# Minibinder substitutions against 5-formyltetrahydrofolate cyclo-ligase

The binder covers a mixed surface on 5-formyltetrahydrofolate cyclo-ligase from Bacillota: a helix rich in lysine and arginine, short strands, and loops that set methionine and phenylalanine among charged side chains. The binder has 81 residues in three helices, with the second and third making most of the contacts.

Target sequence: MNDSHFASNQAKEEKKVFRQEIKARWQALDDTYIKDASGMICDHIRQLPEYQKAKTVFCFVSMARELDTSSLLHAVLADGKTLVVPRVVAMGKMTLHPITALDSLKLSRFGIPEPMEDAPTIPPQNVDFTVVPCLSATLAGARLGRGGGFYDRFLASYTGDTALVCFHQLLSEKVPMDSWDVALPLVVTEEGVWRTQE

Starting binder: SEEENKEVWEKVVEIKNEALELLEKSKGDKELFKKAKKLILEAEKILDKWAPGADNIDEAWDMMEEVWEKVEEREEEFENQ

Predicted starting complex, target first:
Amino acid sequence: MNDSHFASNQAKEEKKVFRQEIKARWQALDDTYIKDASGMICDHIRQLPEYQKAKTVFCFVSMARELDTSSLLHAVLADGKTLVVPRVVAMGKMTLHPITALDSLKLSRFGIPEPMEDAPTIPPQNVDFTVVPCLSATLAGARLGRGGGFYDRFLASYTGDTALVCFHQLLSEKVPMDSWDVALPLVVTEEGVWRTQE
Amino acid sequence: SEEENKEVWEKVVEIKNEALELLEKSKGDKELFKKAKKLILEAEKILDKWAPGADNIDEAWDMMEEVWEKVEEREEEFENQ
Repeated sequence: MNDSHFASNQAKEEKKVFRQEIKARWQALDDTYIKDASGMICDHIRQLPEYQKAKTVFCFVSMARELDTSSLLHAVLADGKTLVVPRVVAMGKMTLHPITALDSLKLSRFGIPEPMEDAPTIPPQNVDFTVVPCLSATLAGARLGRGGGFYDRFLASYTGDTALVCFHQLLSEKVPMDSWDVALPLVVTEEGVWRTQE
Repeated sequence: SEEENKEVWEKVVEIKNEALELLEKSKGDKELFKKAKKLILEAEKILDKWAPGADNIDEAWDMMEEVWEKVEEREEEFENQ
């Protein structure tokens, strides 16, 4: 059994317990904090050398009480860069779609903005910079995802720059990680930027 | 809020149940299969976005994995036609 993508039952149980703790911290976040911290995180990203040199930026489209990426999505287009957004196409799978305007996103039956199914795609190798979401992270770049495995799958073959974004109030000292999980080198919160390879 | 989270969860379960019913009926009917798959994708997207507020996030993802297994089985059946 050398495929090592397999998590033990104990590791899965640890992640479940940890996610319940993190859920309570997410529920406690104030709406004004979410709005203000999101804006500050997006501003920090725009000042990164990795962002400034990137021609193609992949960023998720936020909803509800997520970290709000809307100002960054607008900024990518205003900065003359190619904006790439995801579309879910199967369990834990997404395709990447360049867009030229945010109003080209169509609302699904339940209000989720997304590219059209037949819109052009690009391979991950063509993305220079990716904004990576999480439920929680450490300043050393460990992250806990939302459980669907979308970014774990994407990051397995991705070689571009990343910014792991997390509200500072959701940082943890430790995050359960499987042996195949990879810590990311750049963490951004509203309070600053941490580089794990310095 | 708790009330918004309950409404979202109930909607996801309703979408999933509608999709499973369509999936069962979709044998030999690719258009029904496409409709079922679309609904399952919507439920997955909602679950992913709802995750920070979900009471049983890991159980919900286990449910979604089981549903996708049924989708993949039906898709393979169409590919063998």

All structures here are modeled, so every effect on binding is a prediction, not a measurement. Each round modifies the incumbent, the best design up to that point. Substitutions are always in the binder.

## Round 1: P52H

With P52H applied, binding is predicted to be greatly enhanced, and the variant becomes the incumbent. In the loop after helix 2, proline packs on target W26 and L135, whereas histidine keeps W26 and trades L135 for R65. Binder D48 also gains a salt bridge to target R146, and binder W50 settles against target M63 and A64. Removing proline's backbone constraint may let this whole segment seat better.

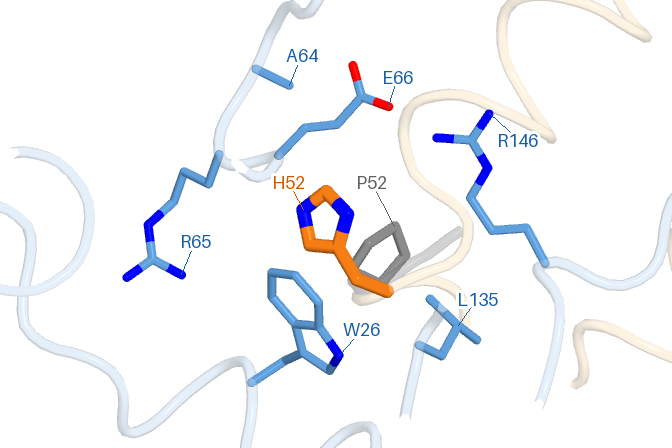
P52H near target W26, R65 and L135, with the old side chain gray, the new one orange and target residues blue. Dashes in these pictures mark polar contacts in a single prediction; only those that persist from model to model count as bonds in the text.

## Round 2: G53I

Predicted binding with G53I holds, and the incumbent stays. The loop glycine only grazes target K23 and Q27, while isoleucine rests against Q27. Binder D48 exchanges its salt bridge to target R146 for a backbone hydrogen bond. There appears to be room for a side chain at 53, but little reward.

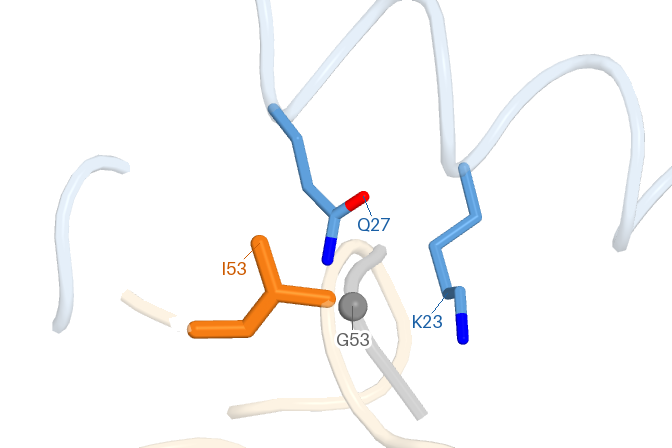
G53I beside target K23 and Q27.

## Round 3: E2H/E44R/D48A

Bottom line on E2H/E44R/D48A: much poorer predicted binding, with no reliable placement on the target. In the incumbent, binder E2 in helix 1 hydrogen-bonds to target Q27. On helix 2, E44 lies against target V88, M91 and F150, and D48 pairs with target R146. Removing three acids beside a partly basic surface could explain the loss, though no single substitution can be blamed.

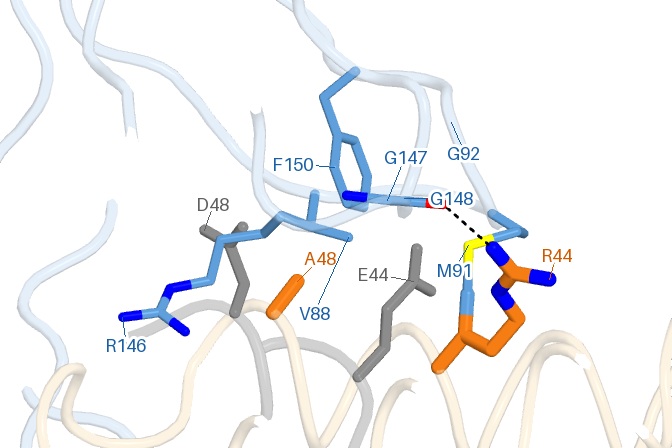
E44R and D48A with target V88, M91, R146 and F150.

## Round 4: L39Y

The computed binding call for L39Y is a large loss, and the variant is dropped. The helix 2 leucine packs against target R109, but the tyrosine variant yields no dependable complex. That one contact does not explain so large an effect.

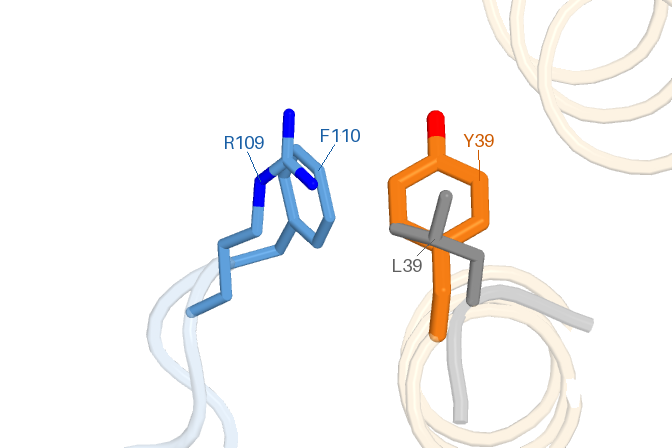
L39Y laid onto the earlier design's pose, near target R109 and F110.

## Round 5: M64V

The modeled complex bearing M64V is likely no tighter or looser than the incumbent's, so methionine stays. The shorter valine on helix 3 nearly loses touch with target M91, while binder E65 picks up a contact there. With binder W61 and W68 also covering that methionine, position 64 may be partly redundant.

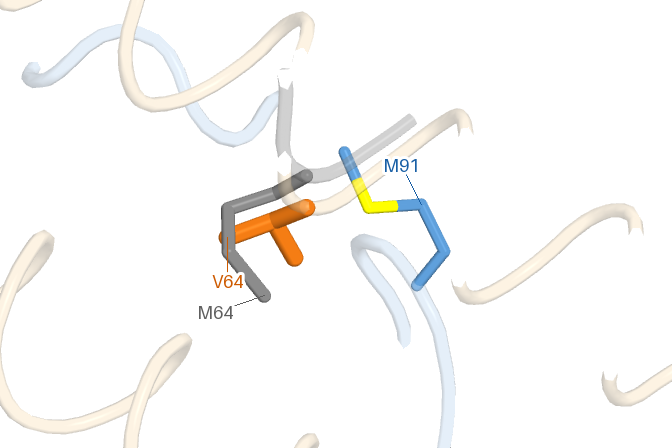
M64V next to target M91.

## Round 6: I57V

With I57V applied, predicted binding is maintained, and the incumbent stands. Both side chains pack on target R19 from helix 3, so the extra carbon seems unnecessary. Binder H52 loses its contact with target R65 at no evident cost, which suggests that this contact is not the main benefit of P52H.

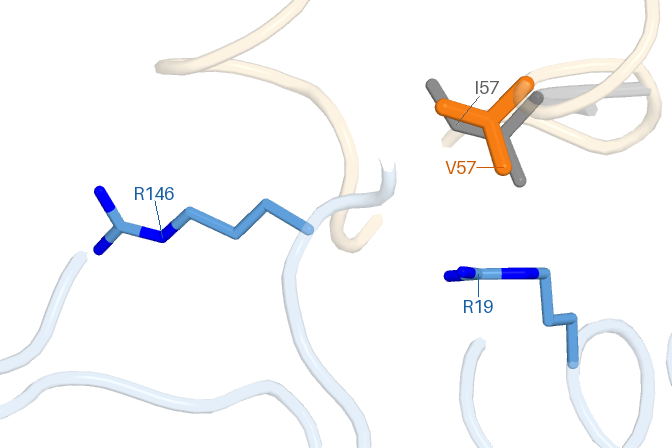
I57V with target R19 and R146.

## Round 7: I15R/K49A/I57T

Predicted binding with I15R/K49A/I57T worsens sharply, and no trustworthy arrangement emerges. The substitutions put a charge where helix 1 meets target F110 and a polar group where helix 3 packs on target R19. They also remove binder K49, which reaches from helix 2 to pair with target E66, hydrogen-bond to the V61 backbone and lie along M63. The lysine is a plausible main loss, but it is not tested alone.

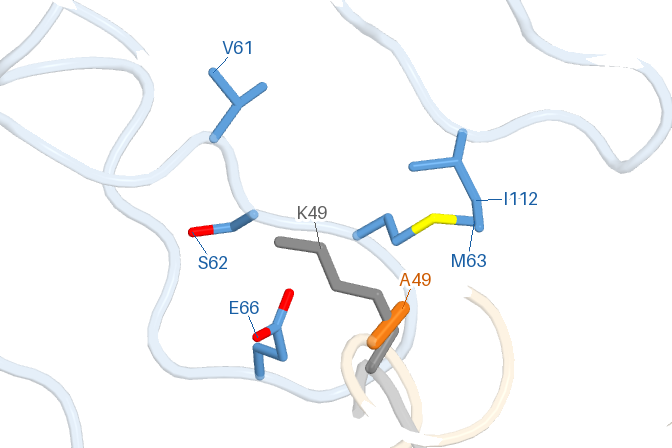
K49A laid onto the earlier design's pose, near target V61, M63 and E66.

## Round 8: I15L/K45R/E69K

Bottom line on I15L/K45R/E69K: improved predicted binding, and all three substitutions enter the new incumbent. Leucine at 15 still packs on target F110. Arginine at 45, on helix 2, keeps the lysine's salt bridge to target E114, its packing on V88 and I112, and its proximity to positive R87. Position 69 on helix 3 makes no lasting contact either way.

The new contacts arise elsewhere: binder E2 pairs with target K23, binder E42 hydrogen-bonds to the target F110 backbone, and binder A51 meets target L135. A subtle reseating may be responsible, but the credit cannot be divided.

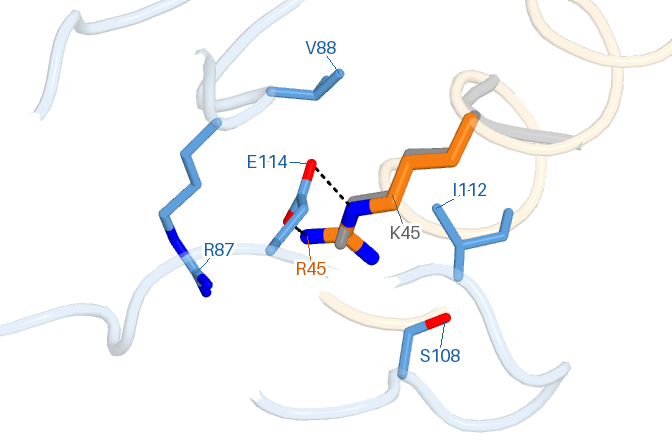
K45R among target R87, V88, I112 and E114.

## Round 9: E44I/I46L/G53I

The predicted binding call for E44I/I46L/G53I is no change, and none is carried forward. Isoleucine at 44 gives up target V88 and a hydrogen bond to the M91 backbone, but packs on M91 and F150. Leucine at 46 keeps target F110, and isoleucine at 53 again meets target Q27. Nonpolar packing may compensate for the lost hydrogen bond, so an acid at 44 looks optional.

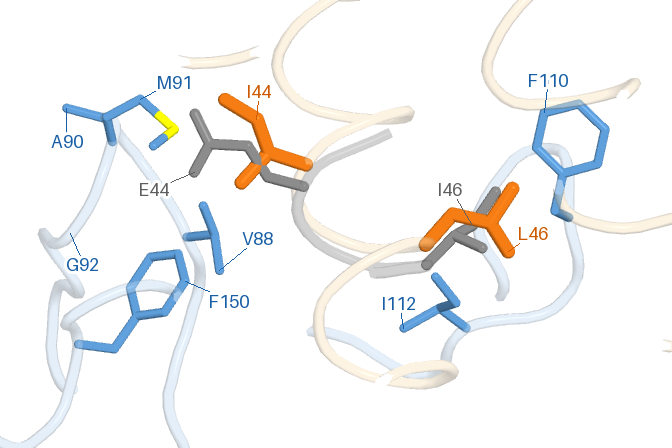
E44I and I46L with target V88, M91, F110 and F150.

## Round 10: E44D/R45A/K49E

The modeled complex bearing E44D/R45A/K49E is likely far looser than the incumbent's. The shorter aspartate at 44 scarcely reaches target V88 and M91. Alanine at 45 retains only target I112, losing the salt bridge to E114. Glutamate at 49 still touches target M63 but now sets a negative charge beside E66. Together these changes probably undo helix 2's charge complementarity.

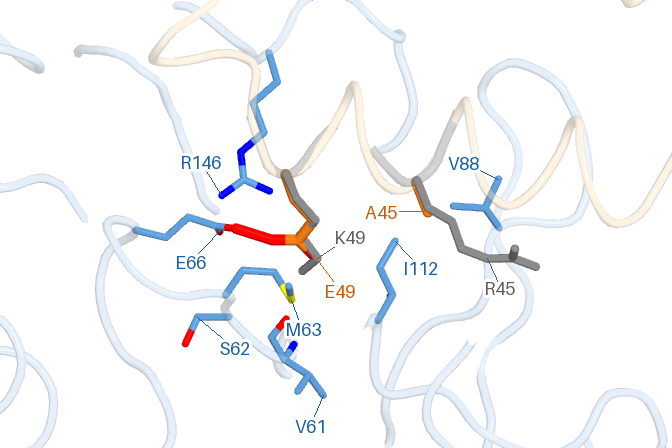
K49E and R45A with target M63, E66, V88 and I112.

## Round 11: E18I/G53A/W61R

With E18I/G53A/W61R applied, binding is predicted to be reduced. Isoleucine at 18 forfeits helix 1's salt bridge to target R109, and alanine at 53 only brushes target K23 and Q27. On helix 3, arginine at 61 keeps the tryptophan's hydrogen bond to the target R146 backbone and its contacts with G147 and G148, but loses M91 and F150. A broad aromatic ring probably suits that nonpolar pair better, although the lost salt bridge may also contribute.

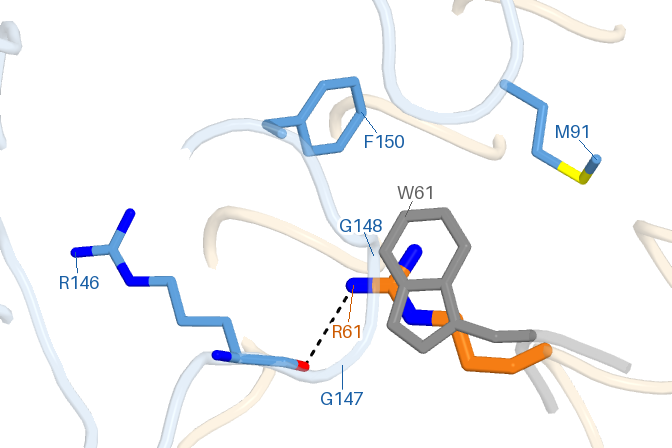
W61R with target M91, R146, G147, G148 and F150.

## Round 12: E42T

Predicted binding with E42T worsens. From helix 2, the glutamate hydrogen-bonds to target S108 and to the backbone of R109 and F110, while packing against those two residues. Threonine makes only glancing contact with F110. This single substitution suggests that the target loop needs a hydrogen-bond acceptor with glutamate's reach.

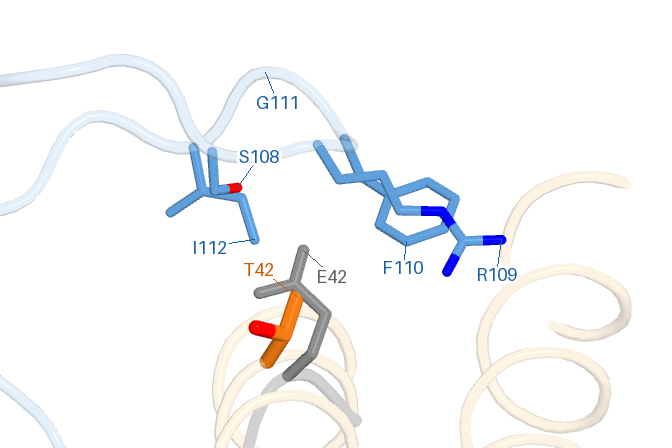
E42T beside target S108, R109 and F110.

## Round 13: H52E/G53W/W61L

Bottom line on H52E/G53W/W61L: far poorer predicted binding, without a credible docked structure. The binder loses the histidine ring against target W26 and the tryptophan spanning target M91, G147, G148 and F150, while its loop gains a bulky residue. Isoleucine is tolerated at 53, but tryptophan may not be, and the three effects cannot be separated.

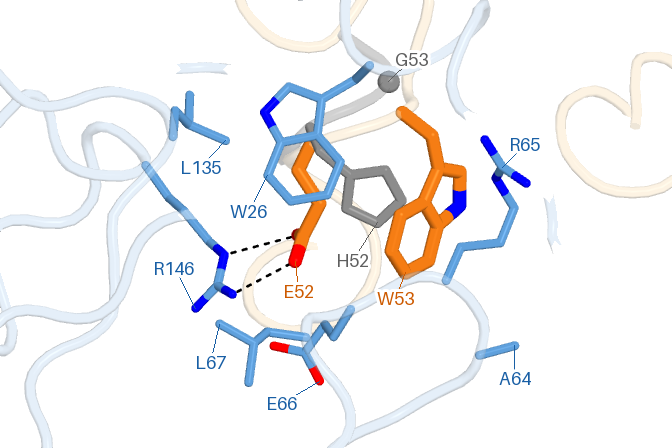
H52E and G53W near target W26, R65, E66 and L135.

## Round 14: L39Y

The computed binding call for L39Y on the present incumbent is no change, so leucine stays. Tyrosine makes only faint contact with target R109, where leucine packs. The same substitution is heavily penalized in round 4, before I15L/K45R/E69K. Either the background matters or the prediction is unstable here; the contacts do not say which.

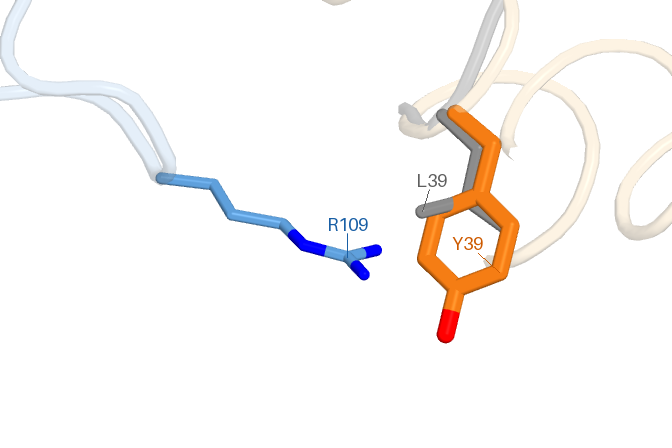
L39Y next to target R109.

## Round 15: L41P

The modeled complex bearing L41P is likely much looser than the incumbent's. Leucine packs on target V89 and A90, and proline shifts to V88 and V89. Neighboring binder E42 loses its hydrogen bond to target S108 and its packing on R109. Proline lacks the backbone NH that a helix uses, so it may distort helix 2 at a key part of the interface.

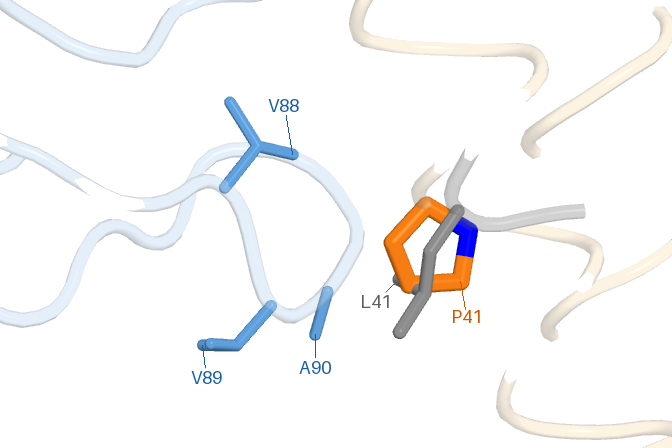
L41P against target V88, V89 and A90.

## Round 16: E18A/R45K/D48F

With E18A/R45K/D48F applied, predicted binding is severely reduced, and the binder finds no convincing position. The acids that pair with target R109 and R146 both disappear, and phenylalanine adds bulk near target F150. Lysine at 45 pairs with target E114 in earlier designs, making the other two substitutions the likelier causes.

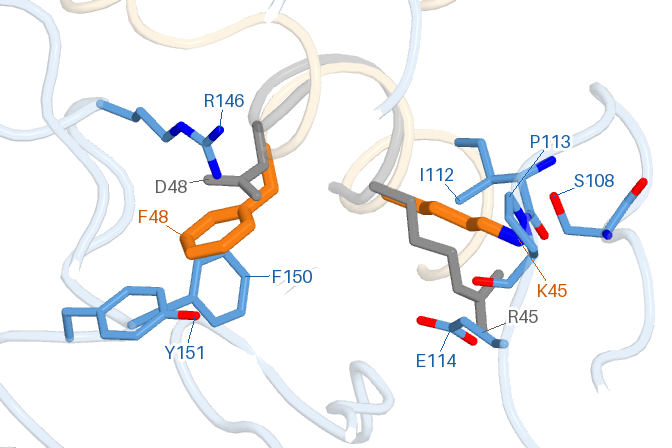
R45K and D48F laid onto the earlier design's pose, near target E114, R146 and F150.

## Round 17: E44W/D48V/D55E

Predicted binding with E44W/D48V/D55E worsens greatly, leaving no reliable complex to inspect. Tryptophan may crowd target V88 and M91, valine cannot pair with target R146, and glutamate lengthens the loop acid that meets target K23. Every variant lacking binder D48 fares badly, though each also carries other substitutions.

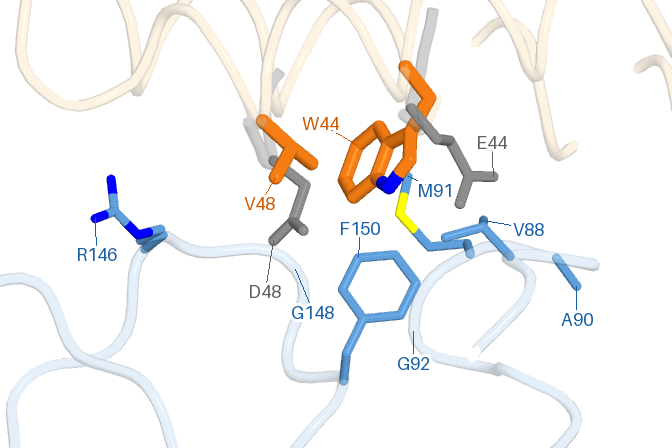
E44W and D48V with target V88, M91, R146 and F150.

## Round 18: A51G

Bottom line on A51G: much poorer predicted binding. The loop alanine packs on target L135 and R146, while glycine holds no stable contact. Binder H52 picks up target L135, but binder I57 loses target R19. The missing methyl group and the added backbone freedom may together unsettle the turn.

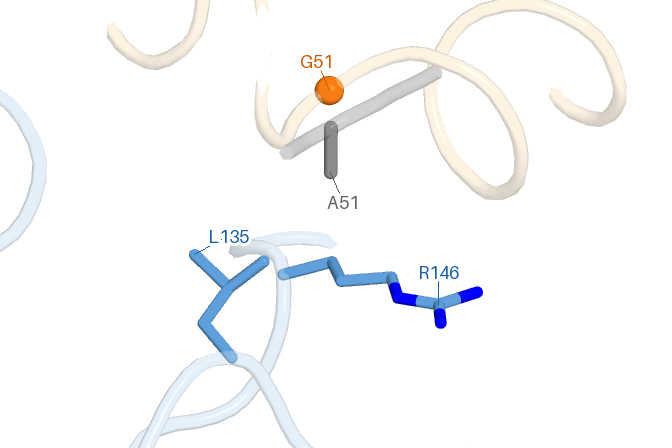
A51G beside target L135 and R146.

## The resulting design

The best design carries I15L/K45R/P52H/E69K, from rounds 1 and 8. It is predicted to bind far better than the starting binder, with a confidently modeled interface.

Final binder: SEEENKEVWEKVVELKNEALELLEKSKGDKELFKKAKKLILEAERILDKWAHGADNIDEAWDMMEEVWKKVEEREEEFENQ

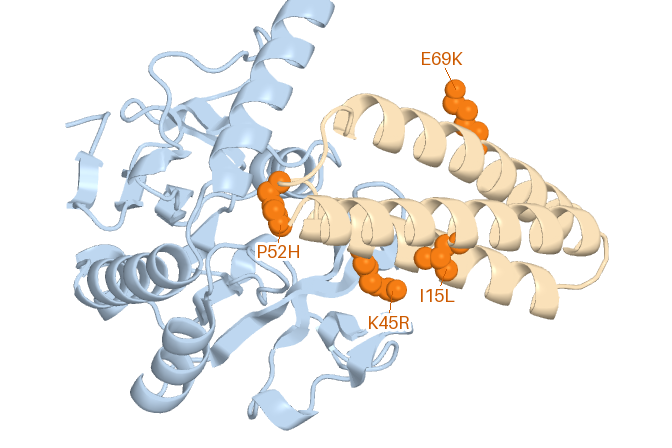
The whole final complex, with the target pale blue, the binder pale orange and side chains that differ from the start as orange spheres.

## What this target wants from a binder

The predictions favor an intact helix 2 leading into a closely fitted loop. Single substitutions give the clearest evidence for four binder positions: leucine over proline at 41, a long hydrogen-bonding glutamate at 42 for target S108 through F110, alanine's methyl at 51 for target L135 and R146, and histidine over proline at 52 beside target W26.

Grouped substitutions suggest, less firmly, long positive side chains at binder 45 and 49 for target E114 and E66, acids at binder 18 and 48 for target R109 and R146, and tryptophan at binder 61 across target M91 and F150. Medium nonpolar residues at binder 15 and 46 suit target F110.

Binder positions 44, 53, 57 and 64 accept some changes without predicted gain, and tyrosine at 39 is unreliable. The models argue against proline within helix 2, glycine at 51, a short side chain at 42, and combinations that strip the paired charges or place an acid beside target E66.